# Reading a nanobody interface on an Alkalicaulis satelles porin family protein

The surface this nanobody covers is a stretch of β-strands and adjoining loops on a porin family protein from Alkalicaulis satelles. Alanine, valine and methionine form a hydrophobic patch there, with acidic residues alongside. All the structures and binding changes here come from computation, not experiment.

Target sequence: MKMLLSASAAMAVLSGGAYAQISQAYVGLGGSRVDADDVNLNAFNVRLGADLNEFFAIEGEGLIGVGDDTAGGVKVKLNYGVAGFVRARAPLGDGFSVHARAGFGWLEAEATAGGMTMSEDESGFGYGAGAEWMFAGPNGLRFDYTRYNMFDDINVWTVSYVRRF

Starting nanobody: QVQLVESGGGLVQAGGSLRLSCAASGFPIALYYTHWYRQAPGKEREWVAAIRFPGSKTHYADSVKGRFTISRDNAKNTVYLQMNSLKPEDTAVYYCNVQSFGRSRNRKDYWGQGTQVTVSA

Here is the predicted structure of the unmutated complex.
């Protein structure tokens, strides 16, 4: 059964248990490039986050695969991914900041060869670093590099729009 | 039906070479992680080498690194183990194993019958 959640409802749930300590919630929408060995895949990226204080945040992230790639006679496609992270950030001034994050992800992929399709999922530790530029009030751009220890290690590059509330 | 057949074993003198084959039928071997294992008499089975899909990333046990090379030929639906600079301690039955990628609940795990490799001093 699919549940339909609005962005407002999701943010209310994220902030409810830590109201006095959470000063901002944020969302992100963007695109990701998923690189694994000989395979390069694109994905749509959705992120929800909540600041715990000025330094740390928790965030969840979803990937929805777009298209496919072929390597070694095998067509590979990312179905979806979800991940959770703790994020630590350091401001640099003028709306710029850098951050690191660590967490855990779950991805599902498909492979097709010889008319046969198999799908598999894997989970693993994820970690990365990035930068954020809040260029217009609550609006910004964010760049991330994330490495996951799954499917023989994958690298994910993300560019996203950020909106803080 | 699904089958893995190892071949290429035999008797060889120390310093010699052998090429083992693992031929798959009933499924495309390219969709699986393929491993070679070996078991010497009276010892536990030990992992030797692996080739991952979809690319060609390879991994080796320290005891064989630099001497053994695993490869895959998708057109022949076969995985190979080239064994060079063989030593008497490489004497064992060598097994081919394939596993589905990821950790799905429907994970498949197939083994071949094994092929004997004997390295004489």
């Amino acid at each position: 059964m699919k549940m339909l959640l609005s962005a407002s409802a999701a943010m209310a749930v994220l902030s409810g248990g830590a109201y006095a300590q959470i000063s901002q919630a944020y969302v992100g929408l963007g695109g990701s490039r998923v690189d694994a060995d000989d395979v390069n895949l694109n994905a749509f990226n959705v992120r929800l986050g909540a600041d715990l204080n000025e330094f740390f945040a928790i965030e969840g992230e979803g990937l929805i695969g777009v298209g496919d790639d072929t390597a070694g006679g095998v067509k590979v496609k990312l179905n979806y991914g979800v991940a959770g992270f703790v994020r630590a950030r350091a401001p640099l001034g003028d709306g710029f900041s850098v951050h690191a994050r660590a967490g855990f992800g779950w991805l599902e992929a498909e492979a097709t060869a010889g008319g046969m399709t198999m799908s598999e999922d894997e989970s693993g530790f994820g970690y990365g670093a990035g930068a954020e530029w809040m260029f217009a009030g609550p609006n910004g751009l964010r760049f991330d590099y994330t490495r996951y220890n799954m499917f023989d290690d994958i690298n994910v590059w993300t560019v996203s729009y950020v909106r803080r509330f | 039906q699904v089958q893995l057949v190892e071949s290429g074993g035999g008797l060889v003198q120390a310093g010699g070479s052998l090429r083992l084959s693992c031929a798959a039928s009933g499924f495309p071997i390219a969709l699986y992680y393929t491993h070679w294992y070996r078991q010497a008499p009276g010892k536990e089975r030990e992992w030797v080498a692996a080739i991952r899909f979809p690319g060609s990333k390879t991994h080796y046990a320290d005891s064989v690194k630099g001497r053994f090379t695993i490869s895959r030929d998708n057109a022949k639906n076969t995985v190979y183990l080239q064994m060079n600079s063989l030593k008497p301690e490489d004497t064992a039955v060598y097994y081919c194993n394939v596993q589905s990628f990821g950790r799905s609940r429907n994970r498949k795990d197939y083994w071949g019958q094994g092929t004997q490799v004997t390295v004489s001093a």

Numbering is sequential along each chain, with no antibody scheme applied. At the start, CDR1 lies on the hydrophobic patch, CDR2 reaches target V39, V74, V76 and D152, and CDR3 runs beside target E120 and D121. Every substitution is in the binder and is made on the best design so far.

## Step 1: L31M/H59S

L31 in CDR1 packs against target V74, A111, A113 and M118, while H59 in CDR2 has no lasting contact. The predicted effect of L31M/H59S on affinity is negligible, so the starting design stays.

M31 trades target V74 for T112 and keeps the rest, and S59 remains off the interface. One flexible hydrophobic side chain can apparently stand in for another here.

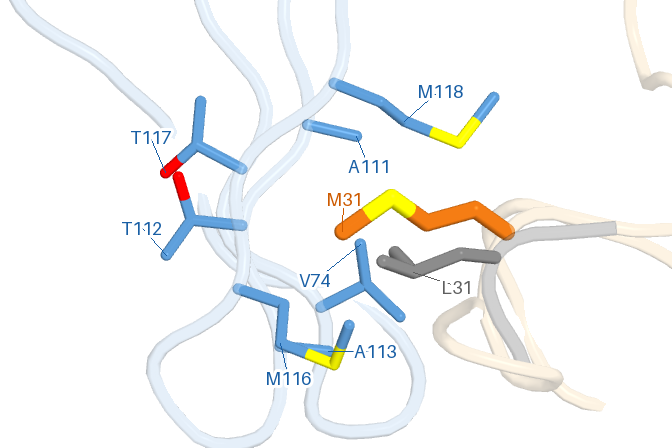
L31M near target A111, T112, A113 and M118, with the old side chain gray, the new one orange and target residues blue. Each close-up shows one of several predicted models, with close polar atoms joined by dashes; the text follows the consensus of the predictions, so the two can differ.

## Step 2: S100V/G102H

In CDR3, S100 grazes target M118 and E120, and G102 skims E120, D121, E122 and F151. With S100V/G102H in place, predicted binding is weaker, and the pair is dropped.

The variant has no reliable placement on the target. Both substitutions add bulk close to the surface, so crowding is plausible, though neither can be singled out.

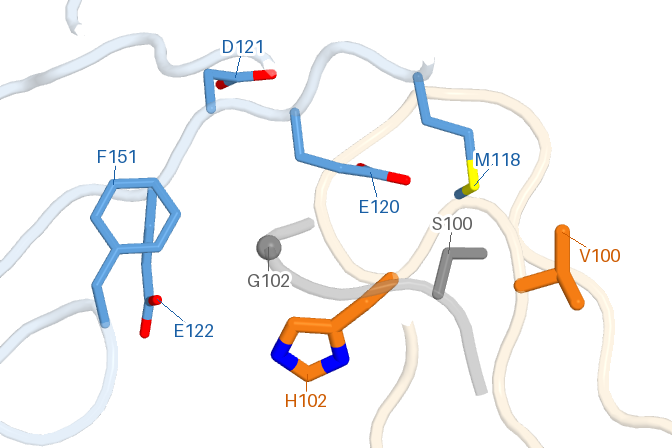
S100V/G102H laid onto the earlier design's pose, near target M118, E120, D121, E122 and F151.

## Step 3: Y33L/S100R

Y33 in CDR1 only brushes target F151, and S100 sits lightly against M118 and E120. If Y33L/S100R is engineered in, the target is expected to find the nanobody a looser partner, so neither is kept.

No convincing complex emerges. Arginine might seem a natural match for target E120, but it may be too long for this spot, and losing the tyrosine could matter just as much.

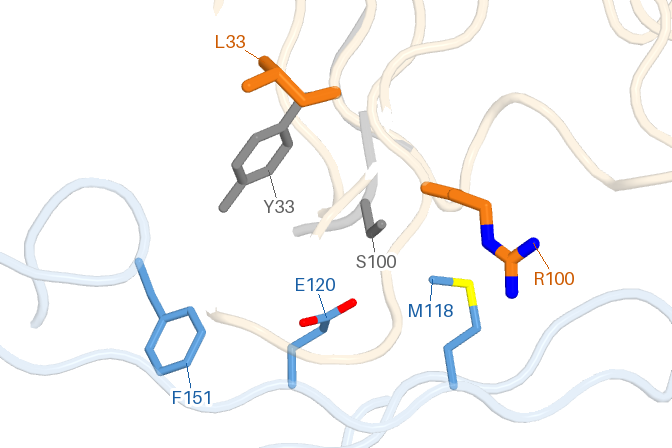
Y33L/S100R overlaid on the earlier pose, with target M118, E120 and F151.

## Step 4: Y33W/G55S

Y33 has its marginal contact with target F151, and G55 in CDR2 just reaches D38. The computed effect of Y33W/G55S on affinity is about nil, and the starting design stands.

W33 packs on target F151, while S55 lies against D37 and hydrogen-bonds to D152. Binder L31 loses target V74, however. Extra contacts need not add up to a better design.

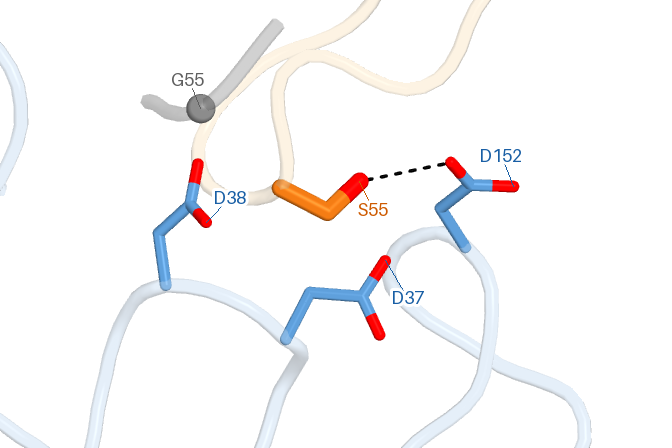
G55S beside target D37, D38 and D152.

## Step 5: F101L/R103Q

In CDR3, F101 packs against target A109, A111, M118, E120 and F151. R103 pairs backbone to backbone with target D121 and hydrogen-bonds to the S123 backbone. With F101L/R103Q, modelled binding is weaker than for the best design so far, and the variant is discarded.

Its position on the target is uncertain. Leucine probably covers less of the patch than a ring does, and glutamine removes a positive charge beside acidic residues.

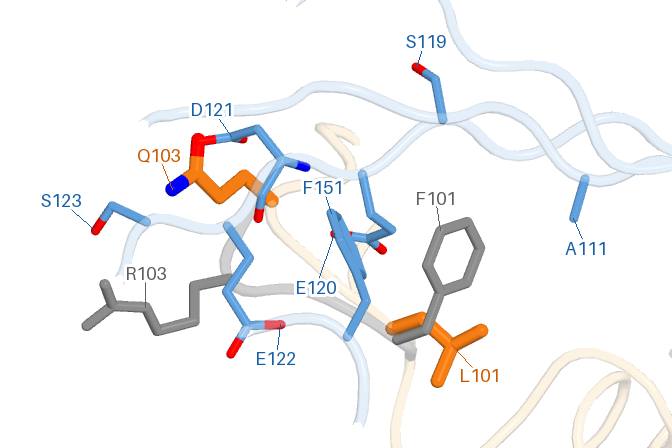
F101L/R103Q superposed on the earlier pose, near target A111, E120, D121, S123 and F151.

## Step 6: L31N/R52Y

L31 rests on target V74, A111, A113 and M118, while R52 in CDR2 is at the fringe of D152. L31N/R52Y is predicted to make the nanobody a looser partner and is not carried forward.

There is no dependable pose to inspect. A polar amide is likely a poor fit where leucine and methionine both sit well, and tyrosine gives up a charge suited to the nearby aspartate.

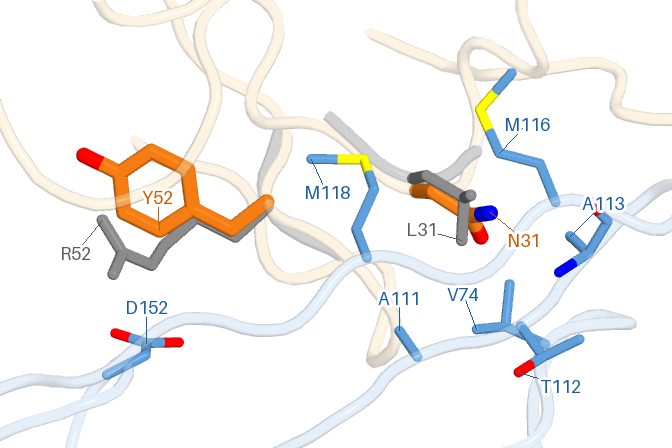
L31N/R52Y placed on the earlier pose, with target V74, A111, A113, M118 and D152.

## Step 7: G55A/H59K/S100I

G55 grazes target D38, H59 has no steady partner, and S100 lightly touches target M118 and E120. The expected effect of G55A/H59K/S100I on affinity is detrimental, so the starting design remains.

The binding mode is unresolved. Valine, arginine and isoleucine at position 100 have now each appeared in a losing variant. That suggests a constrained site, although none was tried alone.

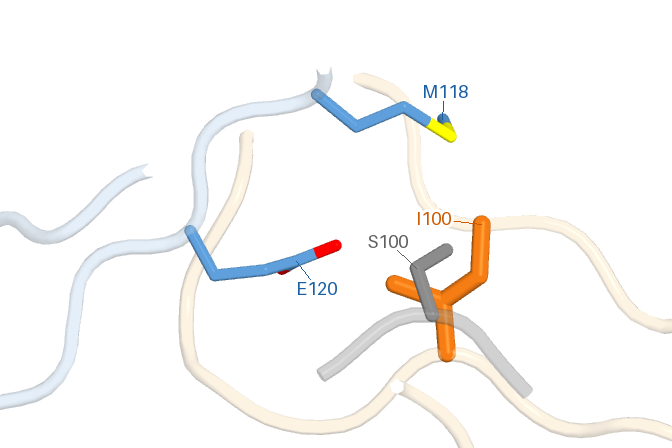
S100I next to target M118 and E120.

## Step 8: S100T/F101W

S100 borders target M118 and E120, and F101 covers A109, A111, M118, E120 and F151. With S100T/F101W in place, predicted binding is stronger, and this becomes the best design so far.

W101 keeps the phenylalanine's partners and adds target E110 and S119, while T100 packs on M118. The broad indole probably suits a surface that small alanine side chains leave open. Threonine keeps the hydroxyl that the earlier replacements lacked, and it may contribute too.

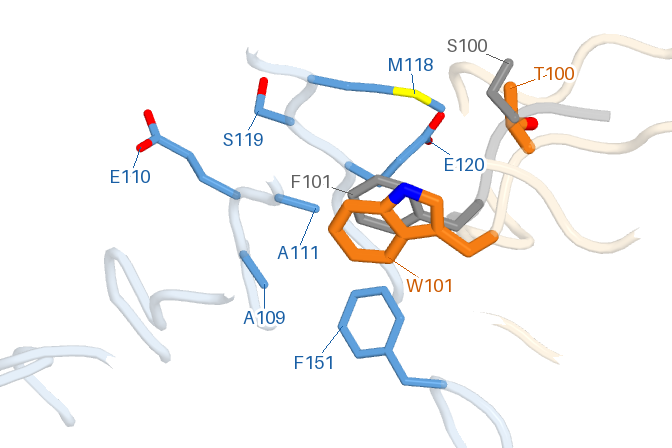
S100T/F101W among target A109, E110, A111, M118, S119, E120 and F151.

## Step 9: Y32F/T100S/R107G

Y32 in CDR1 and T100 both pack on target M118, and R107 in CDR3 makes no regular contact. If Y32F/T100S/R107G goes in, the target is predicted to find a tighter partner, so all three are carried forward.

F32 keeps the methionine contact, the restored S100 hydrogen-bonds to target E120, and G107 stays clear. Elsewhere, binder Y33 gains a hydrogen bond to target D152, and binder K57 a salt bridge to D38. The loops may be settling better, but the credit cannot be divided. Evidently W101 does not need threonine beside it.

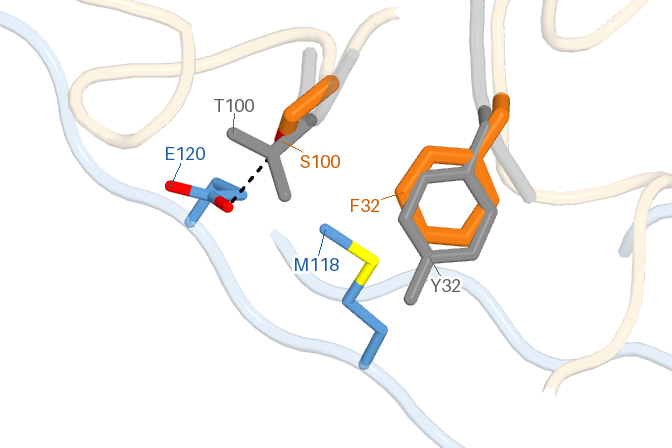
Y32F/T100S with target M118 and E120.

## Step 10: Y33H/P54W/G55Y

Y33 hydrogen-bonds to target D152. In CDR2, P54 packs on target V74 and V76, and G55 skims D38, A71 and G72. The predicted effect of Y33H/P54W/G55Y on affinity is strongly detrimental, and the step 9 design stays.

H33 has no stable partner, W54 keeps only target V76, and Y55 hardly reaches G72. Binder K57 also loses its salt bridge to target D38. Putting large rings into a compact proline–glycine turn probably distorts it.

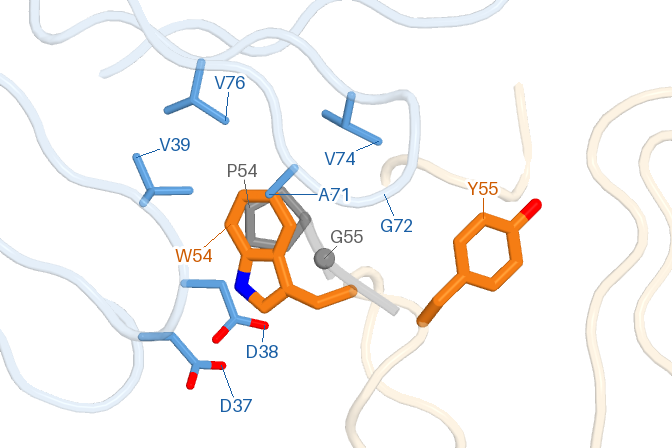
P54W/G55Y near target D38, A71, G72, V74 and V76.

## Step 11: L31I/P54H

L31 contacts target V74, A111, T112, A113 and M118, while P54 sits on V74 and V76. With L31I/P54H, computed binding is weaker, so both are left behind.

I31 keeps everything except target T112, but H54 leaves the valines it replaced proline on and only brushes D38, V39 and D152. Binder F53 shifts from target A111 to V76, and binder S100 loses its hydrogen bond. The disturbed CDR2 packing looks the likelier cause, though isoleucine is not cleared.

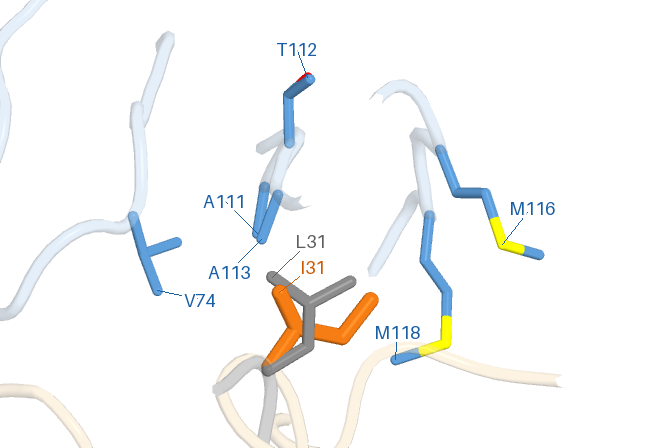
L31I against target V74, A111, T112, A113 and M118.

## Step 12: A30I/Y33K/R52K

A30 in CDR1 grazes target V74 and A113, Y33 hydrogen-bonds to D152, and R52 forms salt bridges with D37 and D152. A30I/Y33K/R52K is expected to give the target a looser partner and is set aside.

I30 packs on target G73 and V74, K33 pairs with D152, and K52 holds only D37. Meanwhile, binder framework residues R72 and N74 lose their hydrogen bonds to the backbone of target G72. Bulk at position 30 may nudge that loop away, offsetting the new contacts.

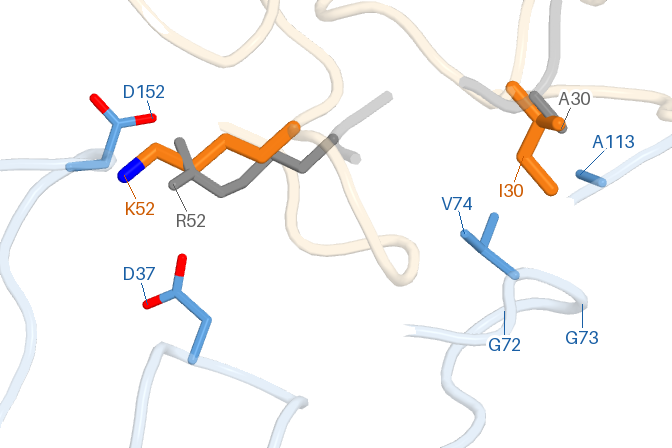
A30I/R52K with target D37, G72, G73, V74, A113 and D152.

## Step 13: P28V/S56G

P28 in CDR1 packs on target M116, and S56 in CDR2 brushes D38 and G72. The modelled effect of P28V/S56G on affinity is beneficial, making this the best design so far.

V28 contacts target A113 as well as M116, and binder L31 now reaches M116 too. G56 only grazes target D38, with which binder K57 loses its salt bridge. Better hydrophobic packing by CDR1 could explain the gain, as could a more pliable CDR2.

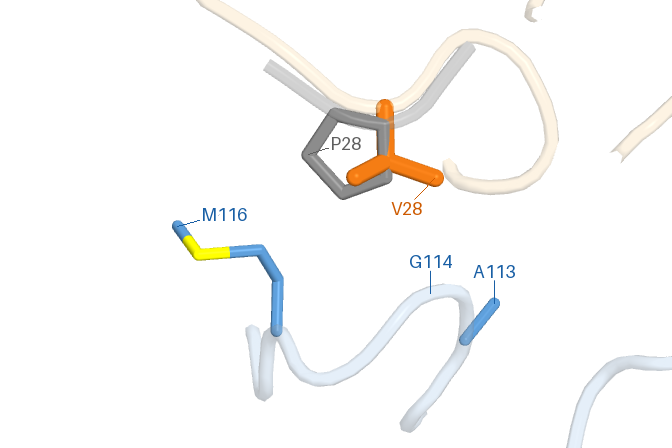
P28V beside target A113, G114 and M116.

## Step 14: A30M/R103Y/S104H

A30 lies at the edge of target V74 and A113. R103 makes backbone hydrogen bonds with target E120 and D121 and a salt bridge with D121, while S104 hydrogen-bonds to E120. With A30M/R103Y/S104H, predicted binding is much weaker, and the step 13 design stays.

M30 packs on target V74 and A113, but Y103 loses steady contact and H104 merely rests on E122. The loss of the polar network along this acidic strand probably outweighs the added packing. Binder N74 also lets go of target G72 again.

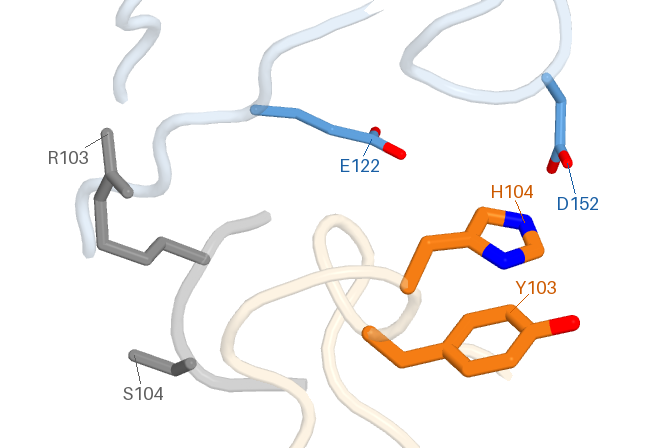
R103Y/S104H near target E122 and D152, with the old binder laid onto the new pose.

## Step 15: F53D/G102A

F53 in CDR2 packs on target V74 and A111, and G102 lies lightly along E120, D121, E122 and F151. If F53D/G102A is introduced, the target is predicted to find a far looser partner, so the pair is rejected.

No trustworthy pose results. Aspartate would bring a negative charge onto a hydrophobic patch ringed by acids. Position 102 may also need glycine, as step 2 suggests, but the effects cannot be separated.

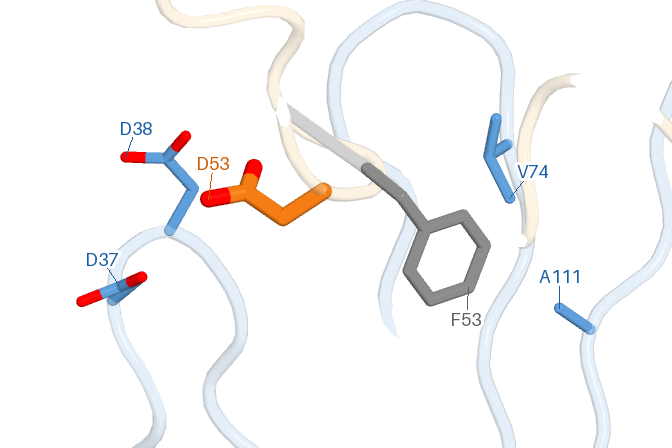
F53D near target D37, D38, V74 and A111.

## Step 16: P54H/S104H

P54 packs on target D38, V74 and V76, and S104 hydrogen-bonds to E120. The computed effect of P54H/S104H on affinity is severely detrimental, and neither is adopted.

H104 still hydrogen-bonds to target E120, although the backbone bond is gone. H54 turns toward target D37 and V39. Every replacement of P54 has given up target V74, suggesting that proline's compact shape matters.

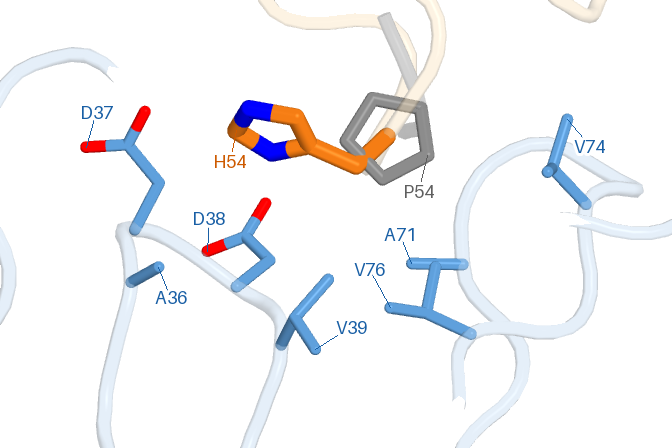
P54H among target D37, D38, V39, V74 and V76.

## Step 17: F32Y/Y33N/R105I

F32 packs on target M118, Y33 hydrogen-bonds to D152, and R105 in CDR3 forms salt bridges with E122 and D152. With F32Y/Y33N/R105I, binding is expected to be weaker, so the best design so far is unchanged.

Y32 keeps the methionine contact, but N33 and I105 have no lasting partners, and binder R103 loses its salt bridge to target D121. Asparagine is probably too short to replace tyrosine, and isoleucine cannot pair with acids.

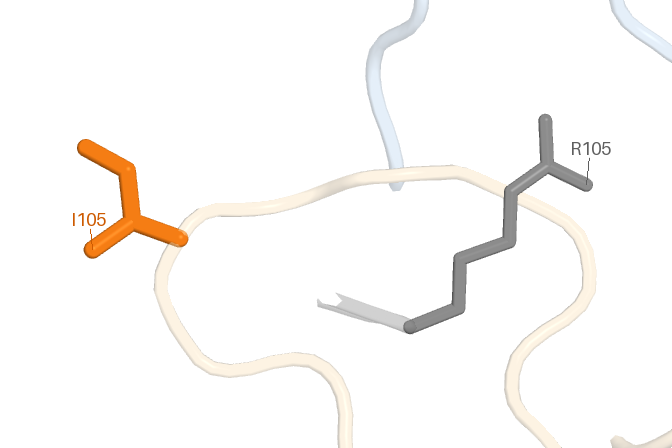
R105I with the old binder laid onto the new pose, where no target residue is close enough to be drawn.

## Step 18: G56H/W101V

G56 just reaches target D38, while W101 spans A109, E110, A111, M118, E120 and F151. G56H/W101V is predicted to make the nanobody a much looser partner and is not kept.

The complex is no longer placed with confidence. Valine likely leaves much of the tryptophan's footprint uncovered, echoing the leucine in step 5, though histidine could also crowd CDR2.

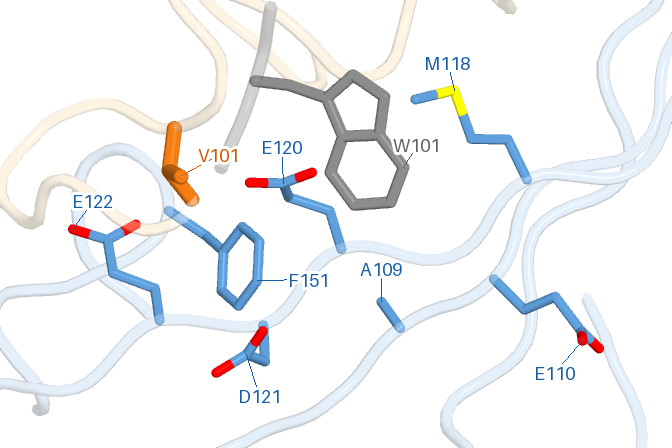
W101V with target A109, E110, M118, E120 and F151.

## What this target wants

The best design overall comes from step 13 and carries P28V/Y32F/S56G/F101W/R107G. Its predicted binding is far stronger than the starting nanobody's, and its interface is modelled with confidence.

Final nanobody: QVQLVESGGGLVQAGGSLRLSCAASGFVIALFYTHWYRQAPGKEREWVAAIRFPGGKTHYADSVKGRFTISRDNAKNTVYLQMNSLKPEDTAVYYCNVQSWGRSRNGKDYWGQGTQVTVSA

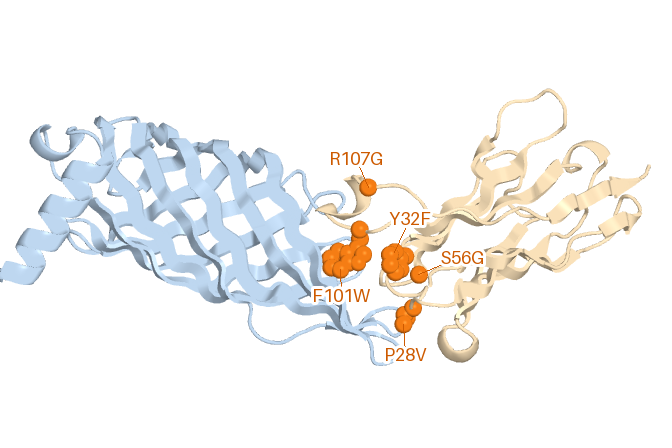
The whole final complex, with the target pale blue, the binder pale orange and side chains that differ from the start as orange spheres.

The predictions favor a large aromatic at binder position 101, best of all tryptophan, spread over target A109, A111, M118 and F151. Hydrophobic V28, L31, F32 and F53 on the binder cover the rest of the patch, and a compact P54 sits against target V74 and V76.

Around that patch, they favor positive charges and hydrogen-bond donors. Binder R52, K57, R103 and R105 face target D37, D121, E122 and D152. Binder Y33 reaches target D152, small hydroxyl side chains at 100 and 104 engage target E120, and the binder's framework R72 and N74 hold the backbone of target G72.

The predictions disfavor smaller aliphatic residues at binder position 101, polar or acidic ones at 31 and 53, loss of the arginines at 103 and 105, and bulk at 30, 54 to 56, 100, 102 and 104. Since substitutions always came in groups, these are inferred preferences, firmest where several steps agree.